# Swap by swap: a minibinder against UPF0122 protein SAMN05216508_10480

The target is UPF0122 protein SAMN05216508_10480 from Eubacterium.

Target sequence: MEDIVKESLLFDFYGNLLTEKMRRVTELYNEDNLSLAEIAEQEGISRAAVHDRLQKAQQKLEAYESKLGLVARFVENGRAAMRIAALTEEIGRERTDDPDLNGKLREIRELVAVISG

Starting binder: MNLSPEIKFQIKNAVKIRRRLLSLIDKAGGKEKAEYQKVLRGMEQYMERFAKENGLTFDDLLEIAEAL

Computed backbone of the complex, before any changes:
Amino acid sequence: MEDIVKESLLFDFYGNLLTEKMRRVTELYNEDNLSLAEIAEQEGISRAAVHDRLQKAQQKLEAYESKLGLVARFVENGRAAMRIAALTEEIGRERTDDPDLNGKLREIRELVAVISG
Amino acid sequence: MNLSPEIKFQIKNAVKIRRRLLSLIDKAGGKEKAEYQKVLRGMEQYMERFAKENGLTFDDLLEIAEAL
Repeated sequence: MEDIVKESLLFDFYGNLLTEKMRRVTELYNEDNLSLAEIAEQEGISRAAVHDRLQKAQQKLEAYESKLGLVARFVENGRAAMRIAALTEEIGRERTDDPDLNGKLREIRELVAVISG
Repeated sequence: MNLSPEIKFQIKNAVKIRRRLLSLIDKAGGKEKAEYQKVLRGMEQYMERFAKENGLTFDDLLEIAEAL
């Protein structure tokens, strides 16, 4: 699941760096969920050519990510922030009779939002 | 604006990545600058989709991140 999200973000952030042909097959594969056979039929090339083009596109996206690390940073920060928010909300639900605690939990969630930016 | 903490976190996170890209672009030249500008456009397209899904504009994201 998270690997699919990471691959979608790689394409979102770095996809404009791909050739037109690489971008098209990658979009069909990742966004439209077409099989290699369906892409081959649509693009008028062999399934082996589709596979090669996808592999080269993925290598290029990963090379930029190795250099810049933007997707990794985005995913890690977002995951940590969402986990903290979920935990504080869960604690607040368990202790609804403690308004001082719930005030502190809200402050923690707001501070996490600031730090994550 | 009363956004969920999860959405506020995502806004802040996206804006921070965009600011990093702007800094890289400011320092870069030639082919490297052009590549970073393409990456920035991709990031901005992601942010435009995110904003639309939450009933916001791109400028709303920037303003919310600044206020946080």

All structures and binding effects here are computed predictions, and none is an experimental measurement.

## A14L/E35D/V39D/R49K

The predicted grip of the A14L/E35D/V39D/R49K design on the target loosens sharply. In the starting binder, helix 2 rests E35 against target L17 and Y64, sets V39 against target Y14 and L17, and pairs R49 with target D12 in a salt bridge. A14, on helix 1, only grazes target F74.

The variant cannot be placed reliably. A charged aspartate in valine's hydrophobic spot is a plausible culprit, but the swaps are not separated. The starting design remains the current lead.

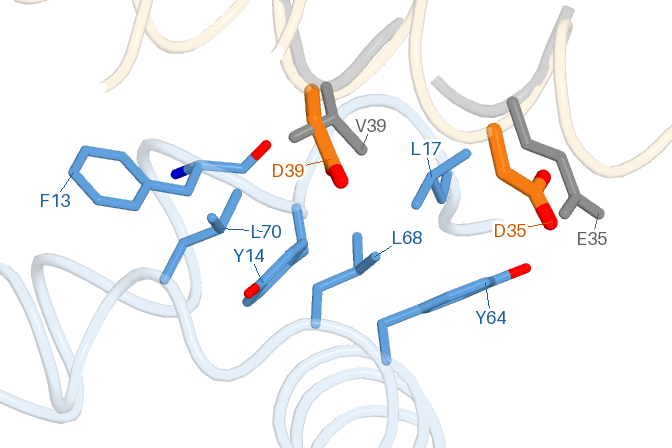
V39D and E35D laid onto the starting pose near target Y14, L17 and Y64, with old side chains gray, new ones orange and target residues blue. The close-ups each come from a single predicted structure, whose polar contacts are dashed; the text goes by what most predictions agree on, which may be fewer bonds.

## F9L/E35A

F9L/E35A sends predicted affinity far down. Binder F9, on helix 1, had been leaning on target A81, and E35 on target L17 and Y64. Both side chains shrink, which may remove useful packing, though there is no dependable pose to show which matters. Neither swap is kept.

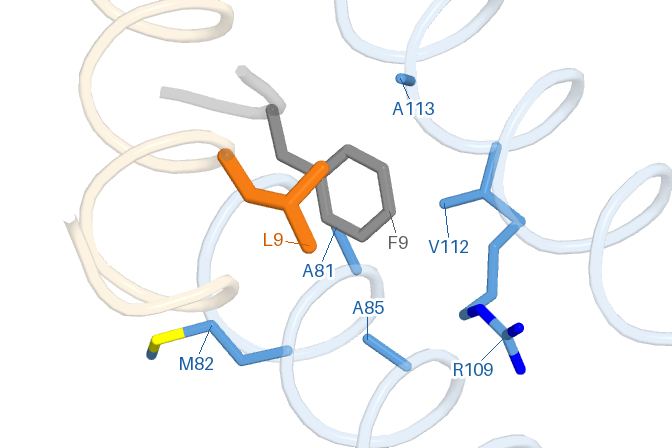
F9L beside target A81, M82 and A85.

## K38E

K38E in the binder greatly weakens modelled binding. This helix 2 lysine lies along target N16 and L17, with its backbone hydrogen-bonded to N16. The variant has no trustworthy bound structure. Since glutamate offers the same backbone, the loss probably comes from the reversed charge or the shorter hydrocarbon stem. K38 stays.

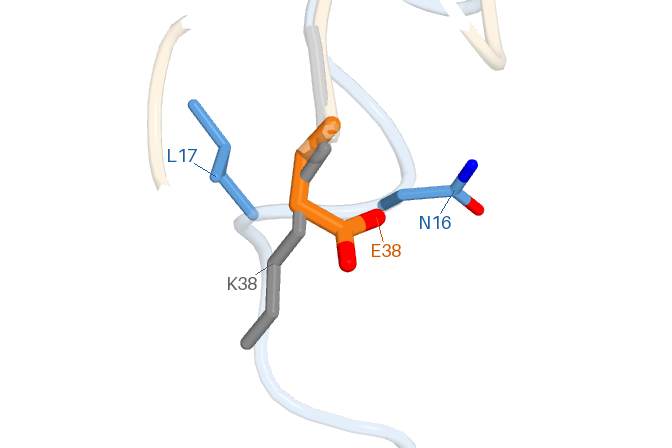
K38E beside target N16 and L17.

## Y46V

Placed in the current lead, Y46V seems unfavorable to predicted binding. The binder's helix 2 tyrosine spreads across target L9, D12, F13 and F74. Valine is presumably too small to cover that surface, although the variant's placement is uncertain. Y46 is retained.

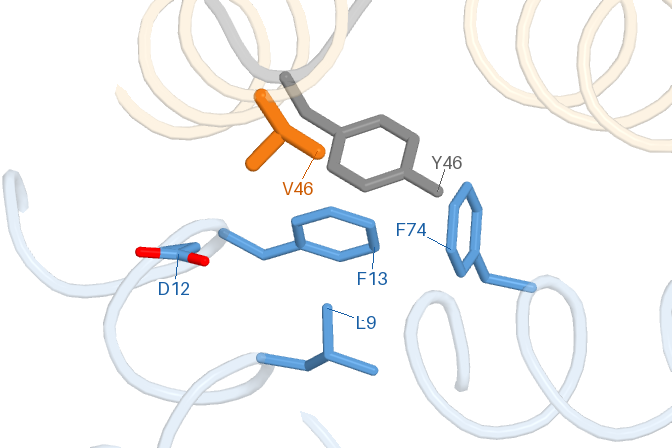
Y46V among target L9, D12, F13 and F74.

## M43V

With M43V in place, predicted binding rises. Both side chains reach from helix 2 to target F13, and elsewhere binder E6 picks up target M82. Compact valine may fit against the ring with less flexibility to lose than methionine. This design becomes the current lead.

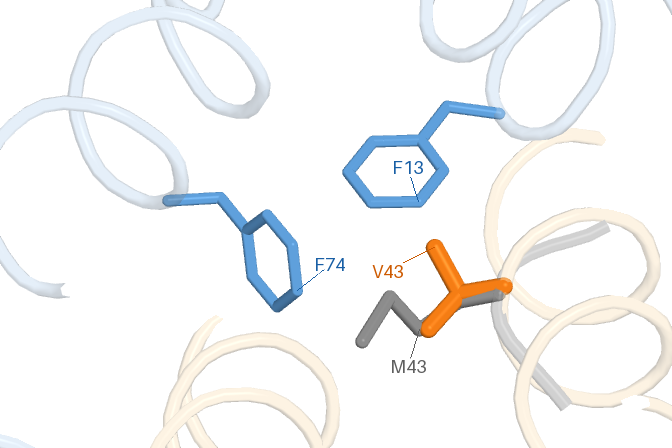
M43V next to target F13 and F74.

## E6K/K12H

The modelled grip of the E6K/K12H design is about the same as the current lead's. On helix 1, K6 gives up the contact with target M82, while H12 touches target A113 in place of lysine's V114 and G117. Binder L68 now meets target V114. The gains and losses may cancel, and neither swap carries forward.

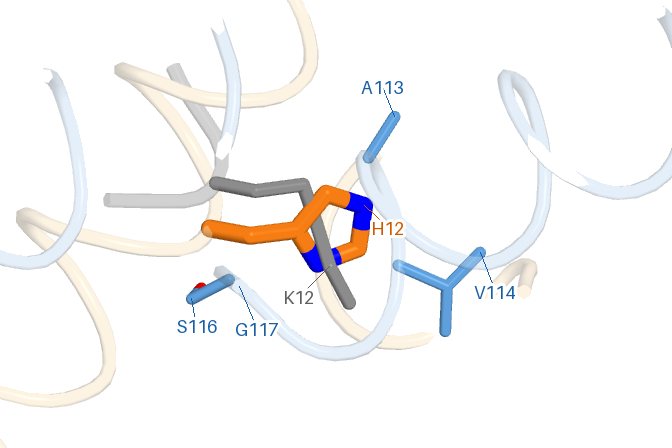
K12H near target A113, V114 and G117.

## K12L

K12L moves predicted affinity up. The leucine finds no lasting partner, so the lysine's contacts with target V114 and G117 disappear. Binder E6 also leaves target M82, and binder K16 leaves target G117.

The gain is a hydrogen bond from binder N13 to target N77. Helix 1 may be settling differently, but the contacts do not fully explain the improvement. K12L joins M43V in the current lead.

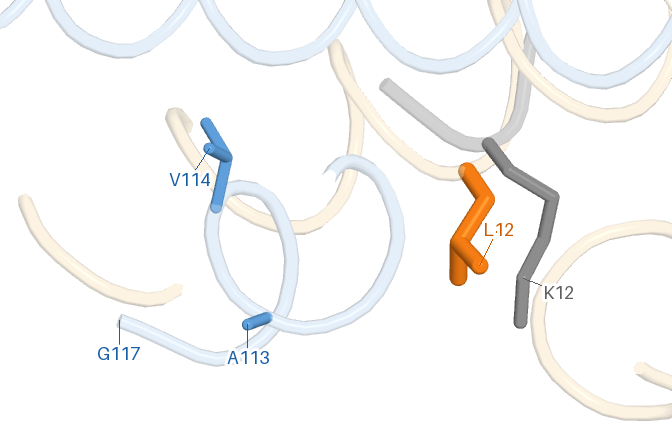
K12L near target A113, V114 and G117.

## A14L/E35R/K38I/R49K

A14L/E35R/K38I/R49K substantially weakens computed binding. Binder R35 still touches target L17 but brings a positive charge close to target K67, and binder K49 fails to keep arginine's salt bridge to target D12. Binder I38 stays against target N16 and L17 without the backbone hydrogen bond, while binder I17 loses target R73.

Binder L14 gains packing with target F74, and binder Q45 a hydrogen bond to target N16. Poorer charge pairing may outweigh those gains, but no single swap can be blamed. The design is dropped.

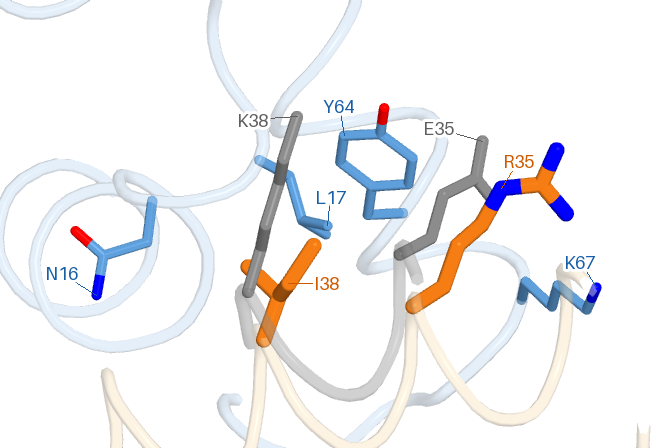
K38I and E35R with target N16, L17, Y64 and K67.

## A14V/E35L/Y36A/K38R

A14V/E35L/Y36A/K38R appears strongly unfavorable to predicted binding. Trimming Y36 on helix 2 removes its contacts with target K67 and L68. The binder also loses N13's hydrogen bond to target N77, I17's contact with target F74 and E32's salt bridge to target K67.

The other swaps look reasonable locally: V14 meets target F74, L35 covers target L17 and Y64, and R38 bonds to the backbone of target N16. Helix 1 even gains contacts with target A113 and G117. Losing the tyrosine is one possible cause among several, and the current lead stands.

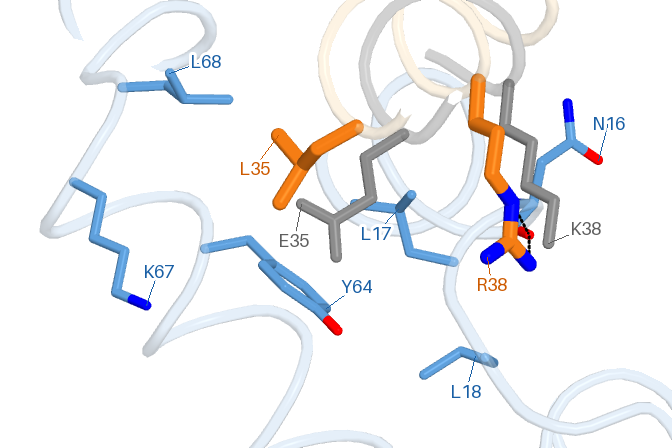
K38R and E35L around target N16, L17 and Y64.

## F9Y/Q10L/R20A/L21F

With F9Y/Q10L/R20A/L21F in place, predicted binding falls steeply. On the current lead's helix 1, F9 touches target N77 and A81, Q10 skims target F74, R20 lies against target R73, and L21 meets target L70. Removing an arginine from beside another might ease repulsion, but it also removes packing, and the larger aromatics might crowd the interface. Without a reliable pose the cause stays open, and the swaps are discarded.

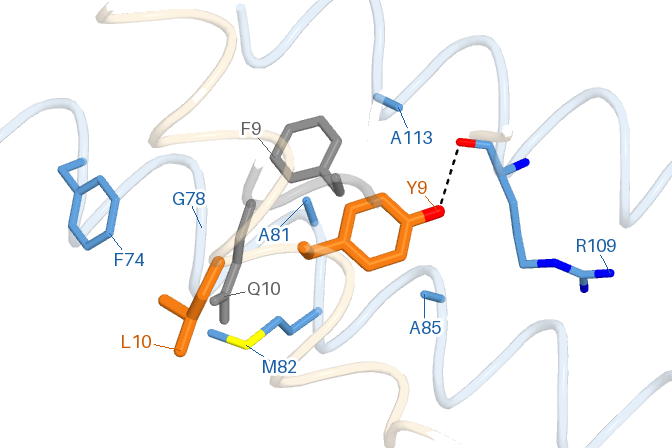
F9Y and Q10L near target F74, G78 and A81.

## E6L/L24F

The predicted grip of the E6L/L24F design tightens. Binder E6 had only brushed target A85, whereas L6 settles against target A81 and M82. Farther along helix 1, F24 turns a glancing contact with target L68 into real packing. Both put hydrophobic side chains against nonpolar target residues, so either or both could be responsible. The pair enters the current lead.

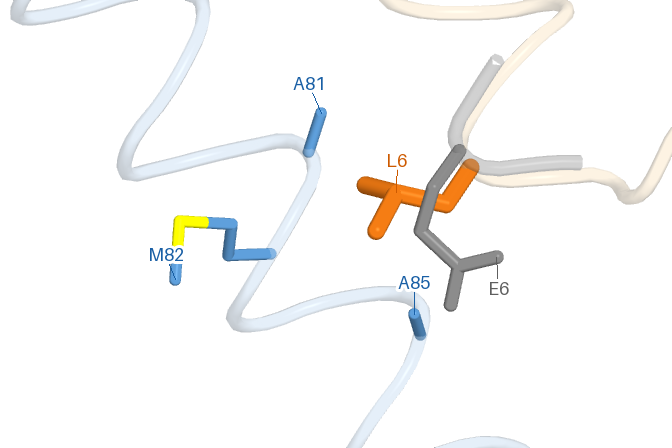
E6L beside target A81, M82 and A85.

## K33R

K33R leaves predicted affinity essentially flat. Neither side chain at this helix 2 position makes lasting contact with the target, and the charge is conserved, which probably explains the indifference. K33 stays.

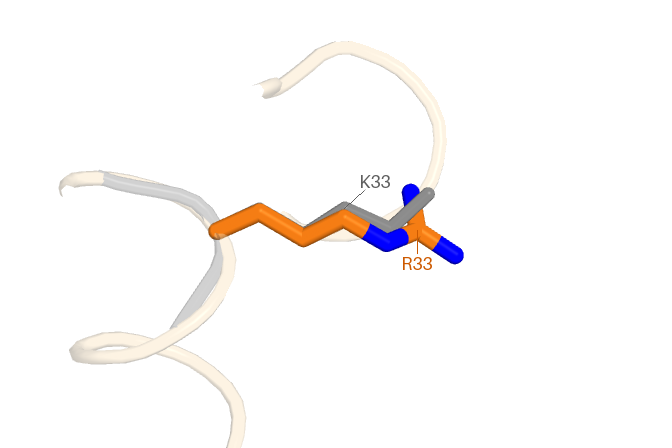
K33R, with no target residue near enough to be drawn.

## P5L

P5L in the binder leaves modelled binding much as it is. The proline near the start of helix 1 has no regular partner, while leucine reaches target T88. That peripheral contact apparently adds little, and the swap is not kept.

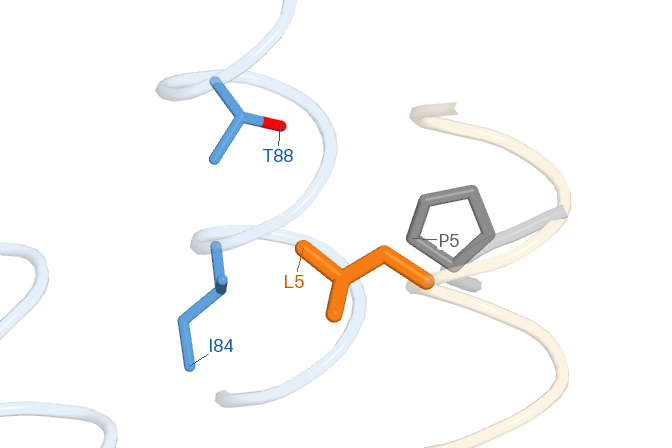
P5L near target I84 and T88.

## F9L/K16S/L21A/E66A

In the current lead, F9L/K16S/L21A/E66A seems favorable to predicted binding. Binder L9 keeps target A81 and adds I84. S16 gives up lysine's hydrogen bond to the backbone of target S116, and A21 largely withdraws from target L70. Position 66, on helix 3, has no steady partner either way.

Elsewhere, binder L6, L12 and R20 gain target A85, I115 and L70 respectively, while binder E32 loses its salt bridge to target K67 and binder Y46 loses target L9. Smaller side chains may let helix 1 nestle closer, though no swap earns individual credit. All four carry forward. Because F9L is tolerated here, E35A becomes the likelier problem in F9L/E35A, although the backgrounds differ.

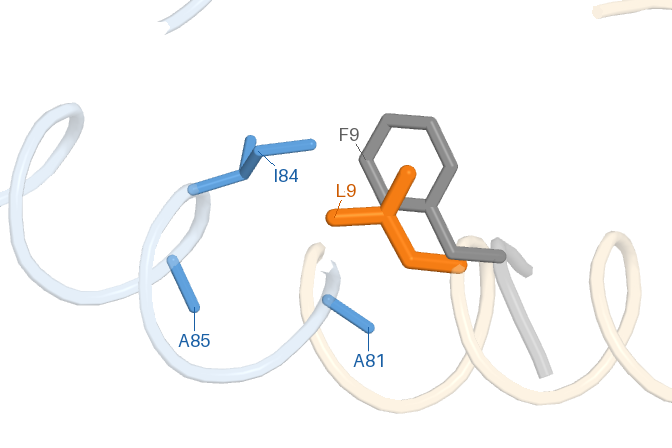
F9L beside target A81, I84 and A85.

## E35V/V43W

E35V/V43W takes predicted affinity sharply down. Binder V35 still touches target L17 and Y64 but cannot make glutamate's hydrogen bond to Y64. Binder W43 reaches target F74 as well as F13, yet its neighbors lose out: Y46 leaves target F13, V39 leaves target L68, and Q45 stops bonding to target N16.

Binder E32 regains its salt bridge to target K67. Even so, crowding by tryptophan, the missing glutamate or both may unsettle helix 2. Neither swap is adopted.

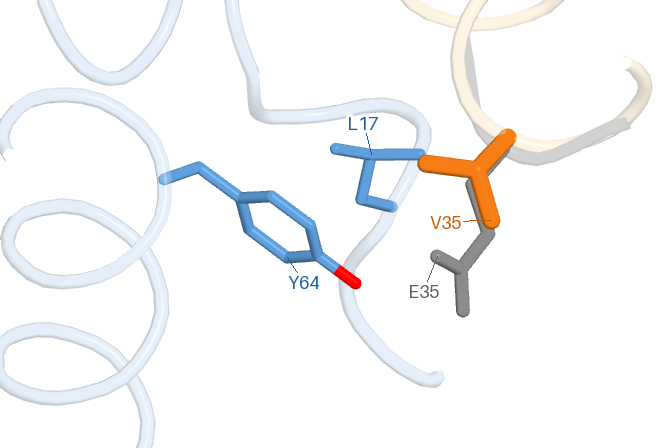
E35V against target L17 and Y64.

## N13D/F24W/K38E/Q45L

N13D/F24W/K38E/Q45L severely weakens computed binding. In the current lead, N13 hydrogen-bonds to target N77 and the backbone of target F74, F24 rests on target L68, and K38 and Q45 both bond to target N16.

Aspartate and leucine lack the hydrogen-bond donors of the amides they replace. However, K38E was already damaging alone, and no convincing pose emerges, so the other swaps cannot be judged individually. The current lead is unchanged.

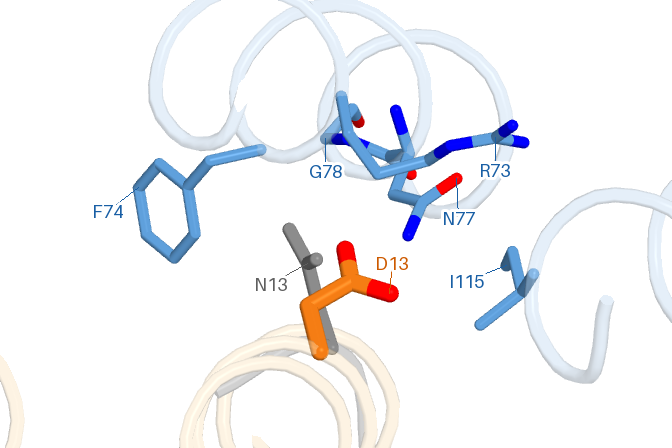
N13D laid onto the earlier design's pose, near target F74, N77 and G78.

## I17T/Q45K

With I17T/Q45K in place, predicted binding stays roughly level. On helix 1, T17 keeps target F13 and L70 but loses isoleucine's reach to R73 and F74, while binder K45 drops the hydrogen bond to target N16. Binder Y46 regains target L9, and binder R20 leaves target L70. The contacts do not explain why these losses cost so little. The swaps are not carried forward.

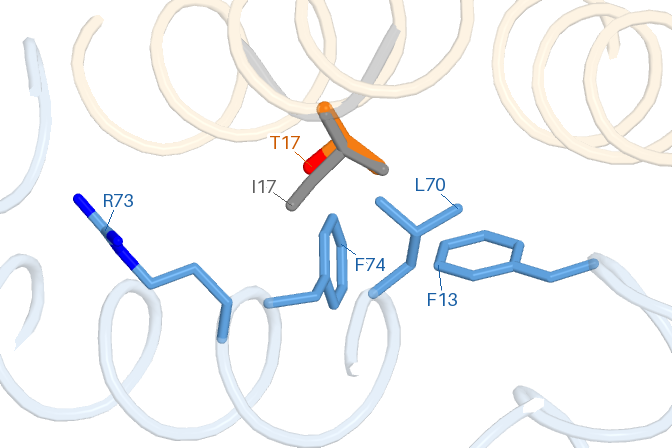
I17T among target F13, L70, R73 and F74.

## The final design: E6L/F9L/K12L/K16S/L21A/L24F/M43V/E66A

The best design overall is predicted to bind far better than the start, and its interface is modelled with confidence.

Final binder: MNLSPLIKLQILNAVSIRRRALSFIDKAGGKEKAEYQKVLRGVEQYMERFAKENGLTFDDLLEIAAAL

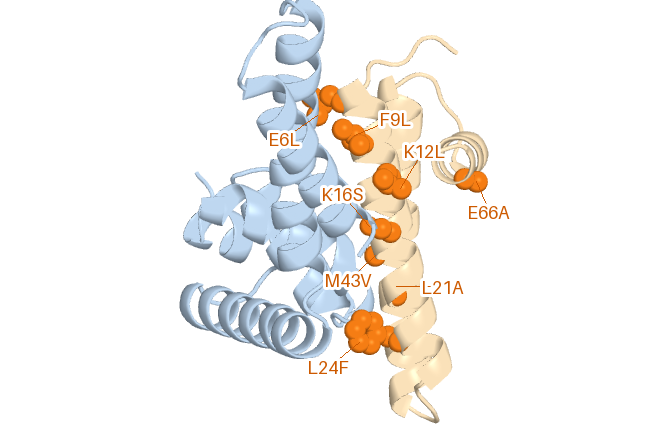
The whole final complex, with the target pale blue, the binder pale orange and side chains that differ from the start as orange spheres.

## What this target wants from a binder

On helix 1, the predictions favor hydrophobic side chains around a polar anchor. Leucines at binder positions 6, 9 and 12 cover target A81, M82, I84, A85 and I115, and binder F24 meets target L68. Between them, binder N13 supplies an amide for target N77 and the F74 backbone, while binder I17 and R20 lie against target L70 and R73. Small residues are tolerated at 16 and 21. Most of these choices were tested only in groups.

On helix 2, the clearest predicted preferences are lysine at 38 against target N16 and L17, compact valine at 43 against target F13, and a large aromatic at 46 across target D12, F13 and F74. Grouped swaps also suggest keeping binder E35 for target Y64, Y36 for target L68, nonpolar V39 for target Y14 and L17, and R49 for target D12.

The predictions argue against reversing the charge at binder position 38 or shrinking 46. More tentatively, they disfavor charge at 39, bulk at 43 and replacing E35, since every design that changed that glutamate fared far worse. Extra contacts alone, such as leucine's at position 5, do not guarantee better predicted binding.